# Minibinder variants against a Coriobacteriaceae HPr domain-containing protein

An arginine near the start of a helix is the landmark of this site on an HPr domain-containing protein from Coriobacteriaceae. A histidine sits in the loop just before it, and a neighbouring helix presents a valine and two methionines.

Target sequence: MVEFTHVVQGRAGLHARPVAEICSFAGSYDGKITLAFSGQTVSTTDVMGVMGLGARQGDELRFSVEGPDEQSTADRLRAKLESCL

The starting minibinder, 83 residues long: MTYKEYVEEQLKFIKSESLKKELRLIIEMLYNIPGVSDEEKIEEIEPVINLFLLANKYGVSTSEAVKLTKGGSFEGIREALNN

Backbone model:
Amino acid sequence: MVEFTHVVQGRAGLHARPVAEICSFAGSYDGKITLAFSGQTVSTTDVMGVMGLGARQGDELRFSVEGPDEQSTADRLRAKLESCL
Amino acid sequence: MTYKEYVEEQLKFIKSESLKKELRLIIEMLYNIPGVSDEEKIEEIEPVINLFLLANKYGVSTSEAVKLTKGGSFEGIREALNN
């Protein structure tokens, strides 16, 4: 299991566009990716759950990656988050 | 085209009432963002609408539909929808 945090950089926060990218990334992975914020934890395949977290610029999100190639998957997810969130 | 016109046209392609209900909630969230042009709202919601269209096409939930996409990109969603 690999855990890391990401601070939301975009002024729009965790809105529809980055949510679609995150959820699609998680859907292509054969393991489990979860996202925790403000005492809630959701699967990143749960589009409505991720949208509902309501994270804004400056908020810290905690991601957990567990499964095959979890370190390389976490590295790729972190890079995607830095480019879209 | 206005944001409202765009989303109402897209909703016509969704037959599942539960998917329509969920998508309308998201549409409403983006509708209320002040200072954002209709074109910007359309660009923001387009990937999500495509995901709902994919879910509708295969008769599955959006959580299942994301598993049909390629690599977490807007192109991957579009490609899955067109297959």

All structures and binding changes here are computed predictions, not measurements. Each candidate is built on the running best and compared with it. Target residues are always labelled as such, and all others belong to the binder.

At the outset, binder helix 2 covers target Met48 and Met51, helix 3 runs past target His15, Ala16 and Arg17, and helix 4 meets target Cys23, Gly27 and Thr45. A loop and helix 5 lie around target Ser24.

## Serine in place of Thr62

As far as binding the target goes, serine in place of Thr62 is predicted to be detrimental. Thr62, in helix 4, only grazes target Thr45 and Val47. Serine removes just a methyl group, yet the candidate has no reliable modelled pose, a result those light contacts do not explain.

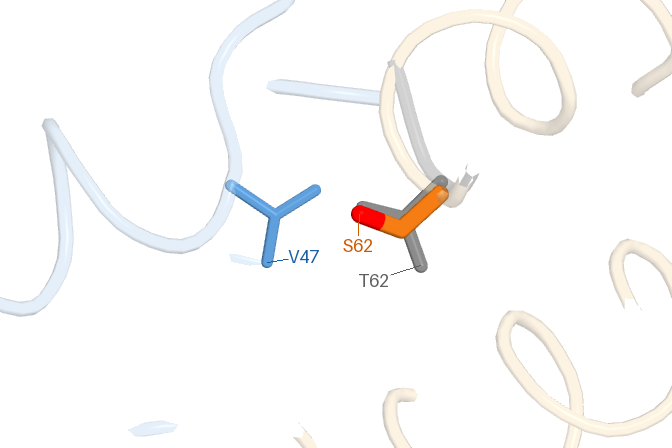
Serine (orange) in place of Thr62 (gray), with target Val47 in blue. The close-ups each come from a single predicted structure, whose polar contacts are dashed; some don't hold up in repeat predictions, and the text doesn't count them.

## Leucine in place of Pro47

Here's what leucine in place of Pro47 does to this binder: it lowers predicted affinity. The proline, in helix 3, rests against target Arg17, whereas the leucine candidate cannot be placed with confidence. A compact ring may fit here more easily than a projecting, branched side chain.

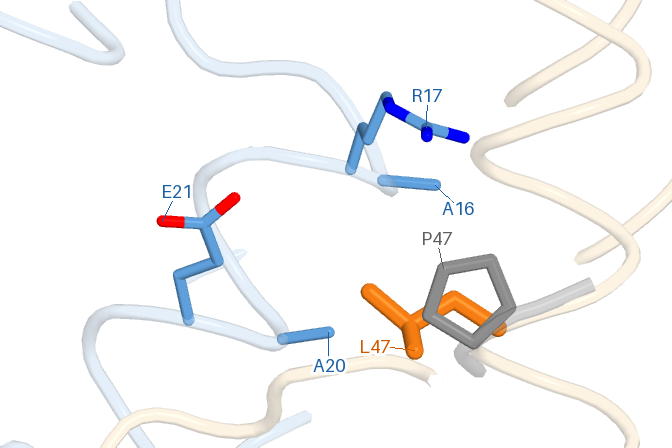
Leucine in place of Pro47, laid onto the earlier design's pose beside target Ala16, Arg17, Ala20 and Glu21.

## Aspartate in place of Glu44

What aspartate in place of Glu44 does, basically, is boost predicted binding. The glutamate, in helix 3, simply leans on target His15 and Arg17. Aspartate packs against target His15 and Ala16, and hydrogen-bonds to that histidine and to the backbone of target Ala16 and Arg17.

Backbone amides at the start of a helix lack their usual partners, and the shorter side chain probably holds its carboxylate at a good distance to meet them. This candidate becomes the running best.

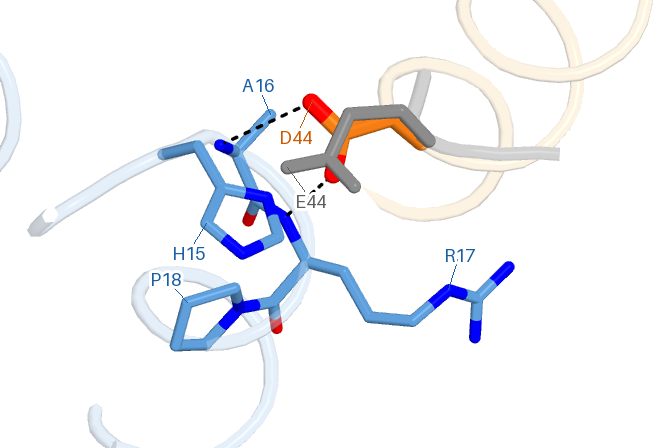
Aspartate in place of Glu44, with target His15, Ala16, Arg17 and Pro18.

## Asparagine in place of Asp44 and lysine in place of Ile45

For predicted binding, asparagine in place of Asp44 with lysine in place of Ile45 is highly detrimental. No dependable pose emerges. Asparagine removes the negative charge facing the start of the target helix, while lysine adds a positive one where Ile45 brushes target Ala16. Either could be unfavorable so near target Arg17.

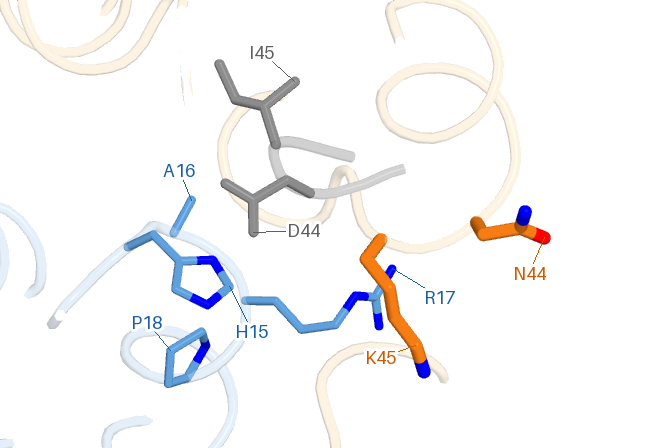
Asparagine in place of Asp44 and lysine in place of Ile45, laid onto the earlier design's pose near target His15 through Pro18.

## Leucine in place of Phe52

Leucine in place of Phe52 lowers this binder's predicted affinity. The helix 3 ring lies against target Val47, while leucine only skims target Met48. Helix 2 contacts rearrange: Leu19 and Leu23 reach target Met48 as Leu25 leaves it, and Met29 loses target Met51. The ring's bulk may keep this hydrophobic patch organized.

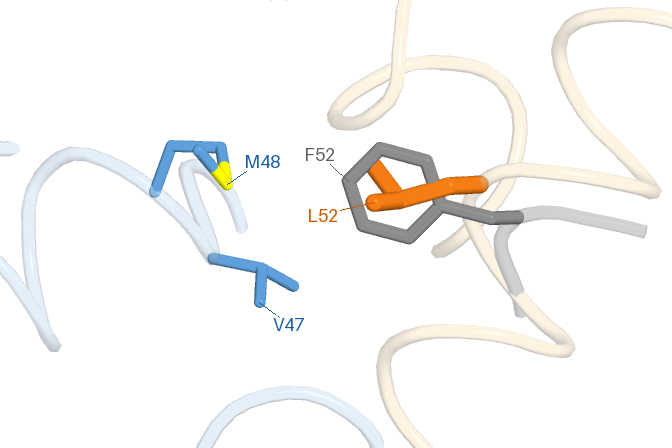
Leucine in place of Phe52, with target Val47 and Met48.

## Methionine in place of Phe74

Methionine in place of Phe74 basically leaves modelled binding as it is. Phe74, in helix 5, covers target Ala20, Cys23 and Ser24, and methionine lies along target Arg17 and Glu21 instead. Glu75 loses a salt bridge to target Arg17 while Val66 gains contact with target Gly27, in what seems an even exchange overall. The running best is unchanged.

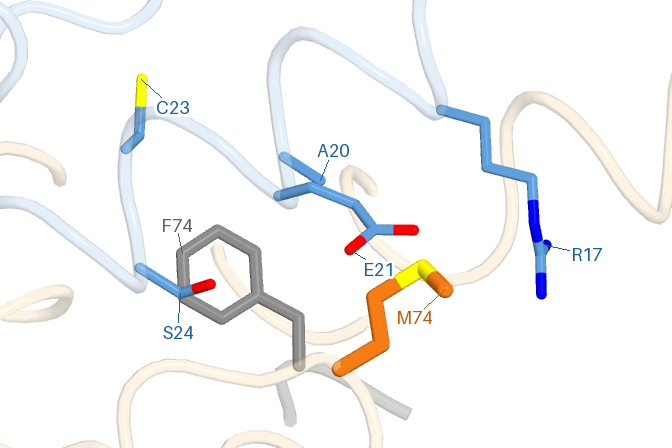
Methionine in place of Phe74, with target Arg17, Ala20, Glu21, Cys23 and Ser24.

## Methionine in place of Leu51

As far as predicted binding goes, methionine in place of Leu51 is neutral. This helix 3 position trades target Val47 for target Ala20 and Cys23, and Phe74 loses its contact with that cysteine. One nonpolar contact apparently substitutes for another, and the mutation is not carried forward.

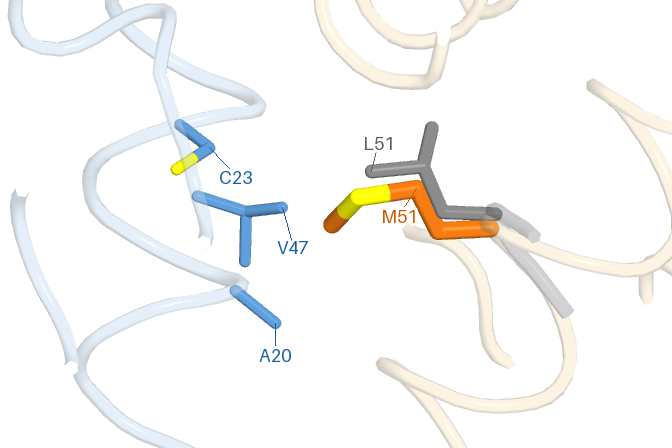
Methionine in place of Leu51, with target Ala20, Cys23 and Val47.

## Isoleucine in place of Leu51 and leucine in place of Lys67

Here's what isoleucine in place of Leu51 and leucine in place of Lys67 do together: they lower computed affinity. Ile51 keeps target Val47 and adds target Ala20. In helix 4, Leu67 gives up the lysine's hydrogen bond to the backbone of target Tyr29, and Ser63 and Val66 stop packing against target Thr45. A loosened helix 4 could be the cause, but neither mutation can be singled out.

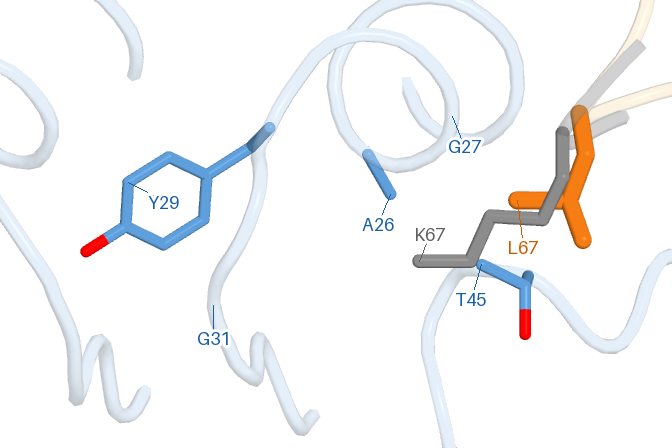
Leucine in place of Lys67, with target Gly27, Tyr29 and Thr45.

## Tyrosine in place of Ile45 and phenylalanine in place of Ser63

What tyrosine in place of Ile45 and phenylalanine in place of Ser63 do is reduce predicted binding. Tyr45 sits more fully against target Ala16 than isoleucine does. Phe63 still touches target Thr45 but lacks the serine's hydrogen bond to its backbone. The pose shifts and Glu22 leaves target Met48, suggesting that one or both rings are hard to accommodate.

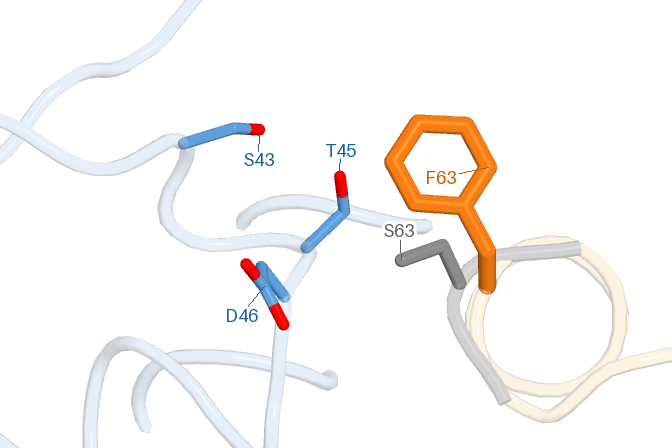
Phenylalanine in place of Ser63, with target Ser43, Thr45 and Asp46.

## Tyrosine in place of Phe74

For binding the target, tyrosine in place of Phe74 is predicted to be neutral. The ring leaves target Ala20, Cys23 and Ser24 and makes only glancing contact with target Arg17 and Glu21. Ile77 settles against target Ser24 and Val66 against target Gly27, which may compensate. The running best stays the same.

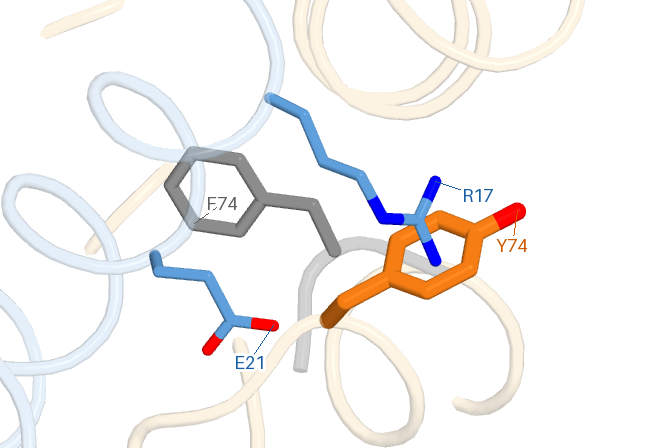
Tyrosine in place of Phe74 near target Arg17 and Glu21, with the old binder laid onto the new pose.

## Valine in place of Asp44

Valine in place of Asp44 sharply lowers this binder's predicted affinity. The candidate has no trustworthy pose. Valine's side chain cannot hydrogen-bond to target His15 or the backbone of target Ala16 and Arg17. As the only mutation here, it supports the inference that this spot needs a polar partner.

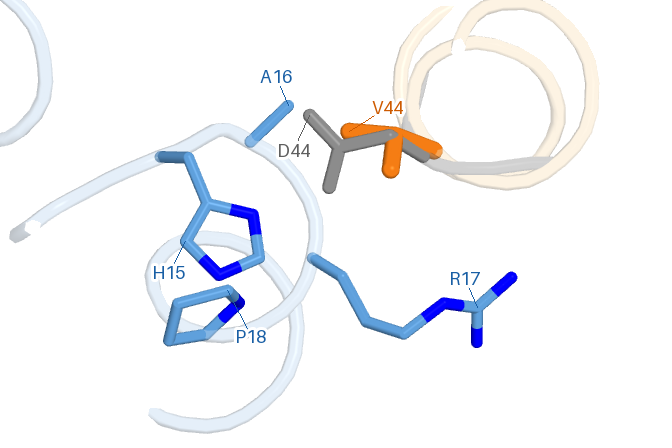
Valine in place of Asp44, laid onto the earlier design's pose near target His15 through Pro18.

## Valine in place of Phe74

What valine in place of Phe74 does, basically, is give predicted binding a large boost. Valine nestles against target Ala20 and Glu21, giving up target Cys23 and Ser24. Glu46 gains a salt bridge to target Arg17, Val66 meets target Gly27, and the Gly72 backbone hydrogen-bonds to target Lys80. Hydrogen bonds from Lys67 to target Tyr29, and from Gly71 and Gly72 to target Ser24, disappear.

A small nonpolar side chain may let the binder seat better than phenylalanine, methionine or tyrosine allows. Val74 joins Asp44 in the running best.

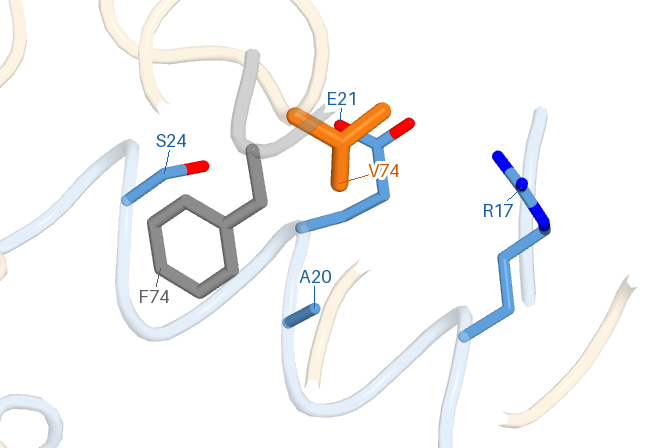
Valine in place of Phe74 near target Arg17, Ala20, Glu21 and Ser24, with the old binder laid onto the new pose.

## Tryptophan in place of Ile26 and asparagine in place of Asp44

As far as modelled binding goes, tryptophan in place of Ile26 with asparagine in place of Asp44 is severely detrimental. The binder's position on the target becomes uncertain. Ile26, in helix 2, contacts target Met48 and Met51, where tryptophan may be too bulky. Losing the charge of Asp44 is also a plausible cause, though asparagine is not tested alone.

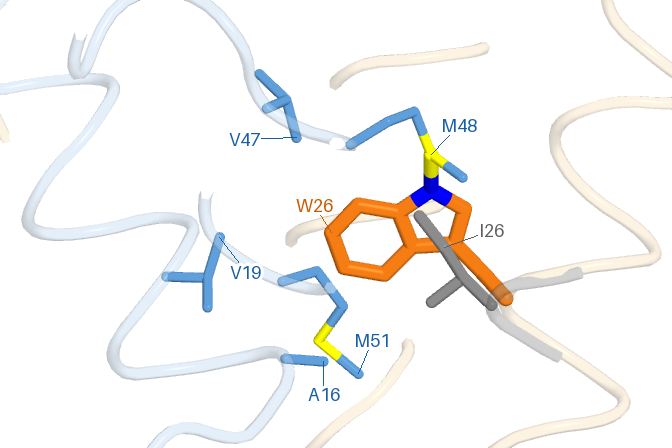
Tryptophan in place of Ile26, with target Val47, Met48 and Met51.

## Lysine in place of Val74

Here's what lysine in place of Val74 does to this binder: it greatly lowers expected affinity. Lysine loses target Ala20 and hardly reaches target Glu21, despite their opposite charges. Glu43, Glu46 and Pro47 all lose contacts with target Arg17, perhaps because a long, positive side chain disturbs that arginine.

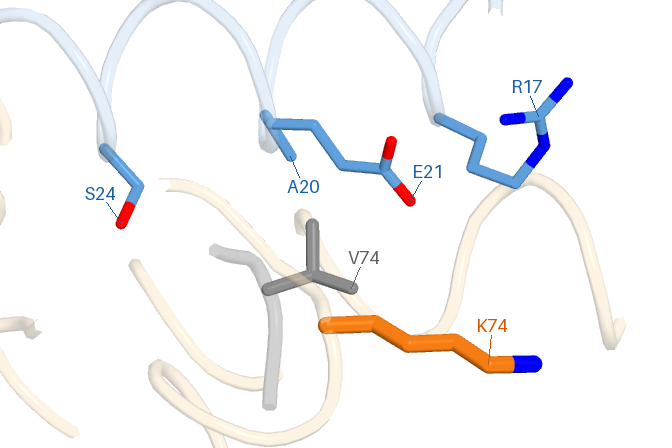
Lysine in place of Val74, with target Arg17, Ala20, Glu21 and Ser24.

## Alanine in place of Asp44 and leucine in place of Thr62

Together, alanine in place of Asp44 and leucine in place of Thr62 reduce predicted binding by a wide margin. Ala44 keeps a backbone-to-backbone hydrogen bond with target Arg17 but loses those made by the carboxylate, and the Glu46 salt bridge also goes. Leu62 keeps target Val47 and adds target Met48, while Phe52 loses target Val47. The missing carboxylate fits the other results at position 44, but crowding by leucine may contribute.

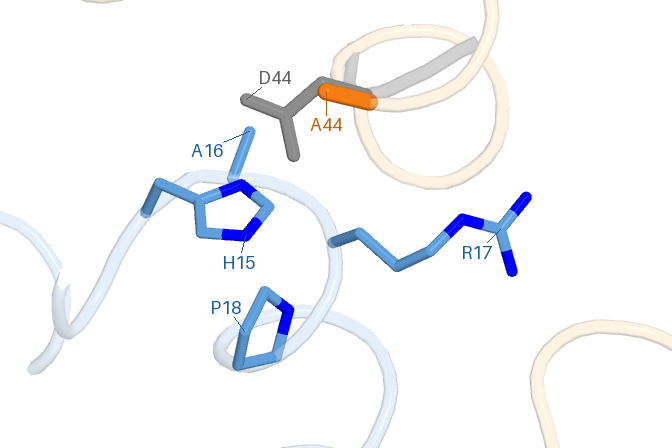
Alanine in place of Asp44, with target His15, Ala16, Arg17 and Pro18.

## Valine in place of Leu30 and aspartate in place of Glu43

As far as binding the target goes, valine in place of Leu30 with aspartate in place of Glu43 is predicted to be beneficial. Leu30, in helix 2, brushes target His15 and Ala16, and valine brushes only the alanine. Position 43, in helix 3, keeps its backbone hydrogen bond to target Arg17. These contacts do not explain the gain, which cannot be assigned to either mutation. Both enter the running best.

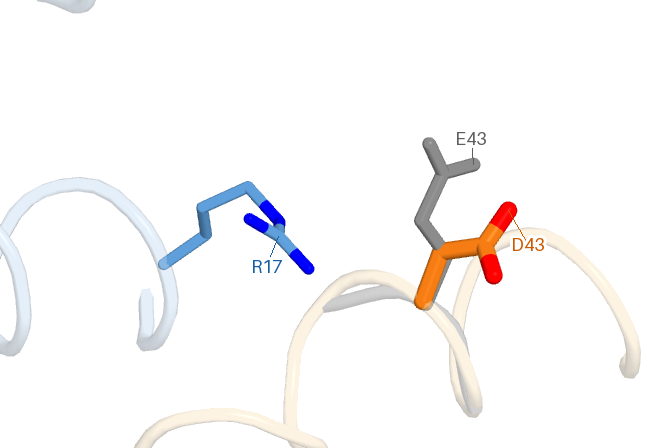
Aspartate in place of Glu43, with target Arg17.

## Tyrosine in place of Lys67

Tyrosine in place of Lys67 keeps predicted affinity about the same. In the running best, the lysine only grazes target Gly27, whereas the ring lies against target Gly27 and Thr45. Ser63 loses its packing against that threonine and Gly72 its hydrogen bond to target Lys80, possibly cancelling any benefit. Lys67 stays.

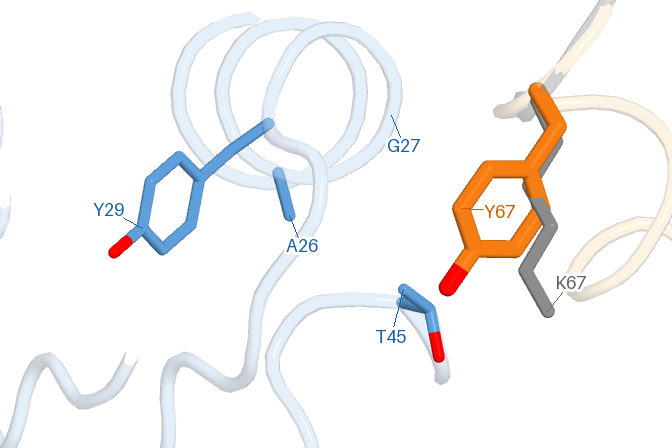
Tyrosine in place of Lys67, with target Ala26, Gly27, Tyr29 and Thr45.

## Phenylalanine in place of Ile77

What phenylalanine in place of Ile77 does, basically, is leave computed binding where it is. The larger helix 5 side chain turns a light touch on target Ser24 into fuller packing, and the Gly72 backbone switches its hydrogen bond from target Lys80 to target Ser24. Covering a small polar residue with a ring seems to add little, and Ile77 stays.

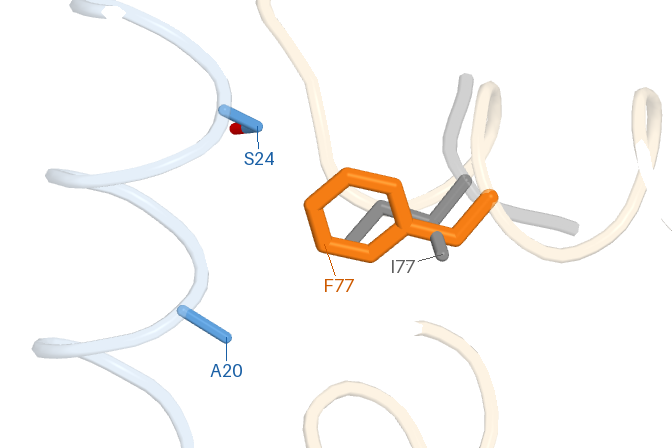
Phenylalanine in place of Ile77, with target Ala20 and Ser24.

## The overall best design

The best design carries valine in place of Leu30, aspartate in place of both Glu43 and Glu44, and valine in place of Phe74. It is predicted to bind far better than the start, with a confidently modelled interface.

Final sequence: MTYKEYVEEQLKFIKSESLKKELRLIIEMVYNIPGVSDEEKIDDIEPVINLFLLANKYGVSTSEAVKLTKGGSVEGIREALNN

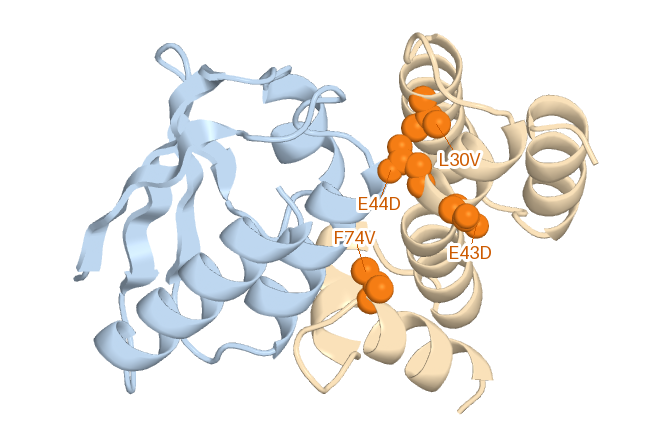
The whole final complex, with the target in pale blue, the binder in pale orange and the side chains that differ from the start as orange spheres.

## What this target wants from a binder

The predictions favor a short acidic side chain at position 44, where aspartate meets target His15 and the backbone of target Ala16 and Arg17. Around it, the Asp43 backbone, the Glu46 carboxylate and the compact Pro47 engage target Arg17. At position 74 they favor a small nonpolar residue, valine, against target Ala20 and Glu21. Val30 and Asp43 are favored as a pair.

The modelled hydrophobic contact rests on Leu25, Ile26 and Met29 over target Met48 and Met51, and on Leu51, Phe52 and Thr62 around target Val47. Phenylalanine is preferred to leucine at 52, and threonine to serine at 62. Ser63 supplies a small hydrogen-bonding group for the backbone of target Thr45. Methionine at 51, tyrosine at 67 and phenylalanine at 77 are tolerated without predicted gain.

The predictions argue against removing the carboxylate at 44, or placing lysine at 74 or leucine at 47. Large aromatics at 26, 45 and 63 also call for caution, although that evidence comes only from paired mutations.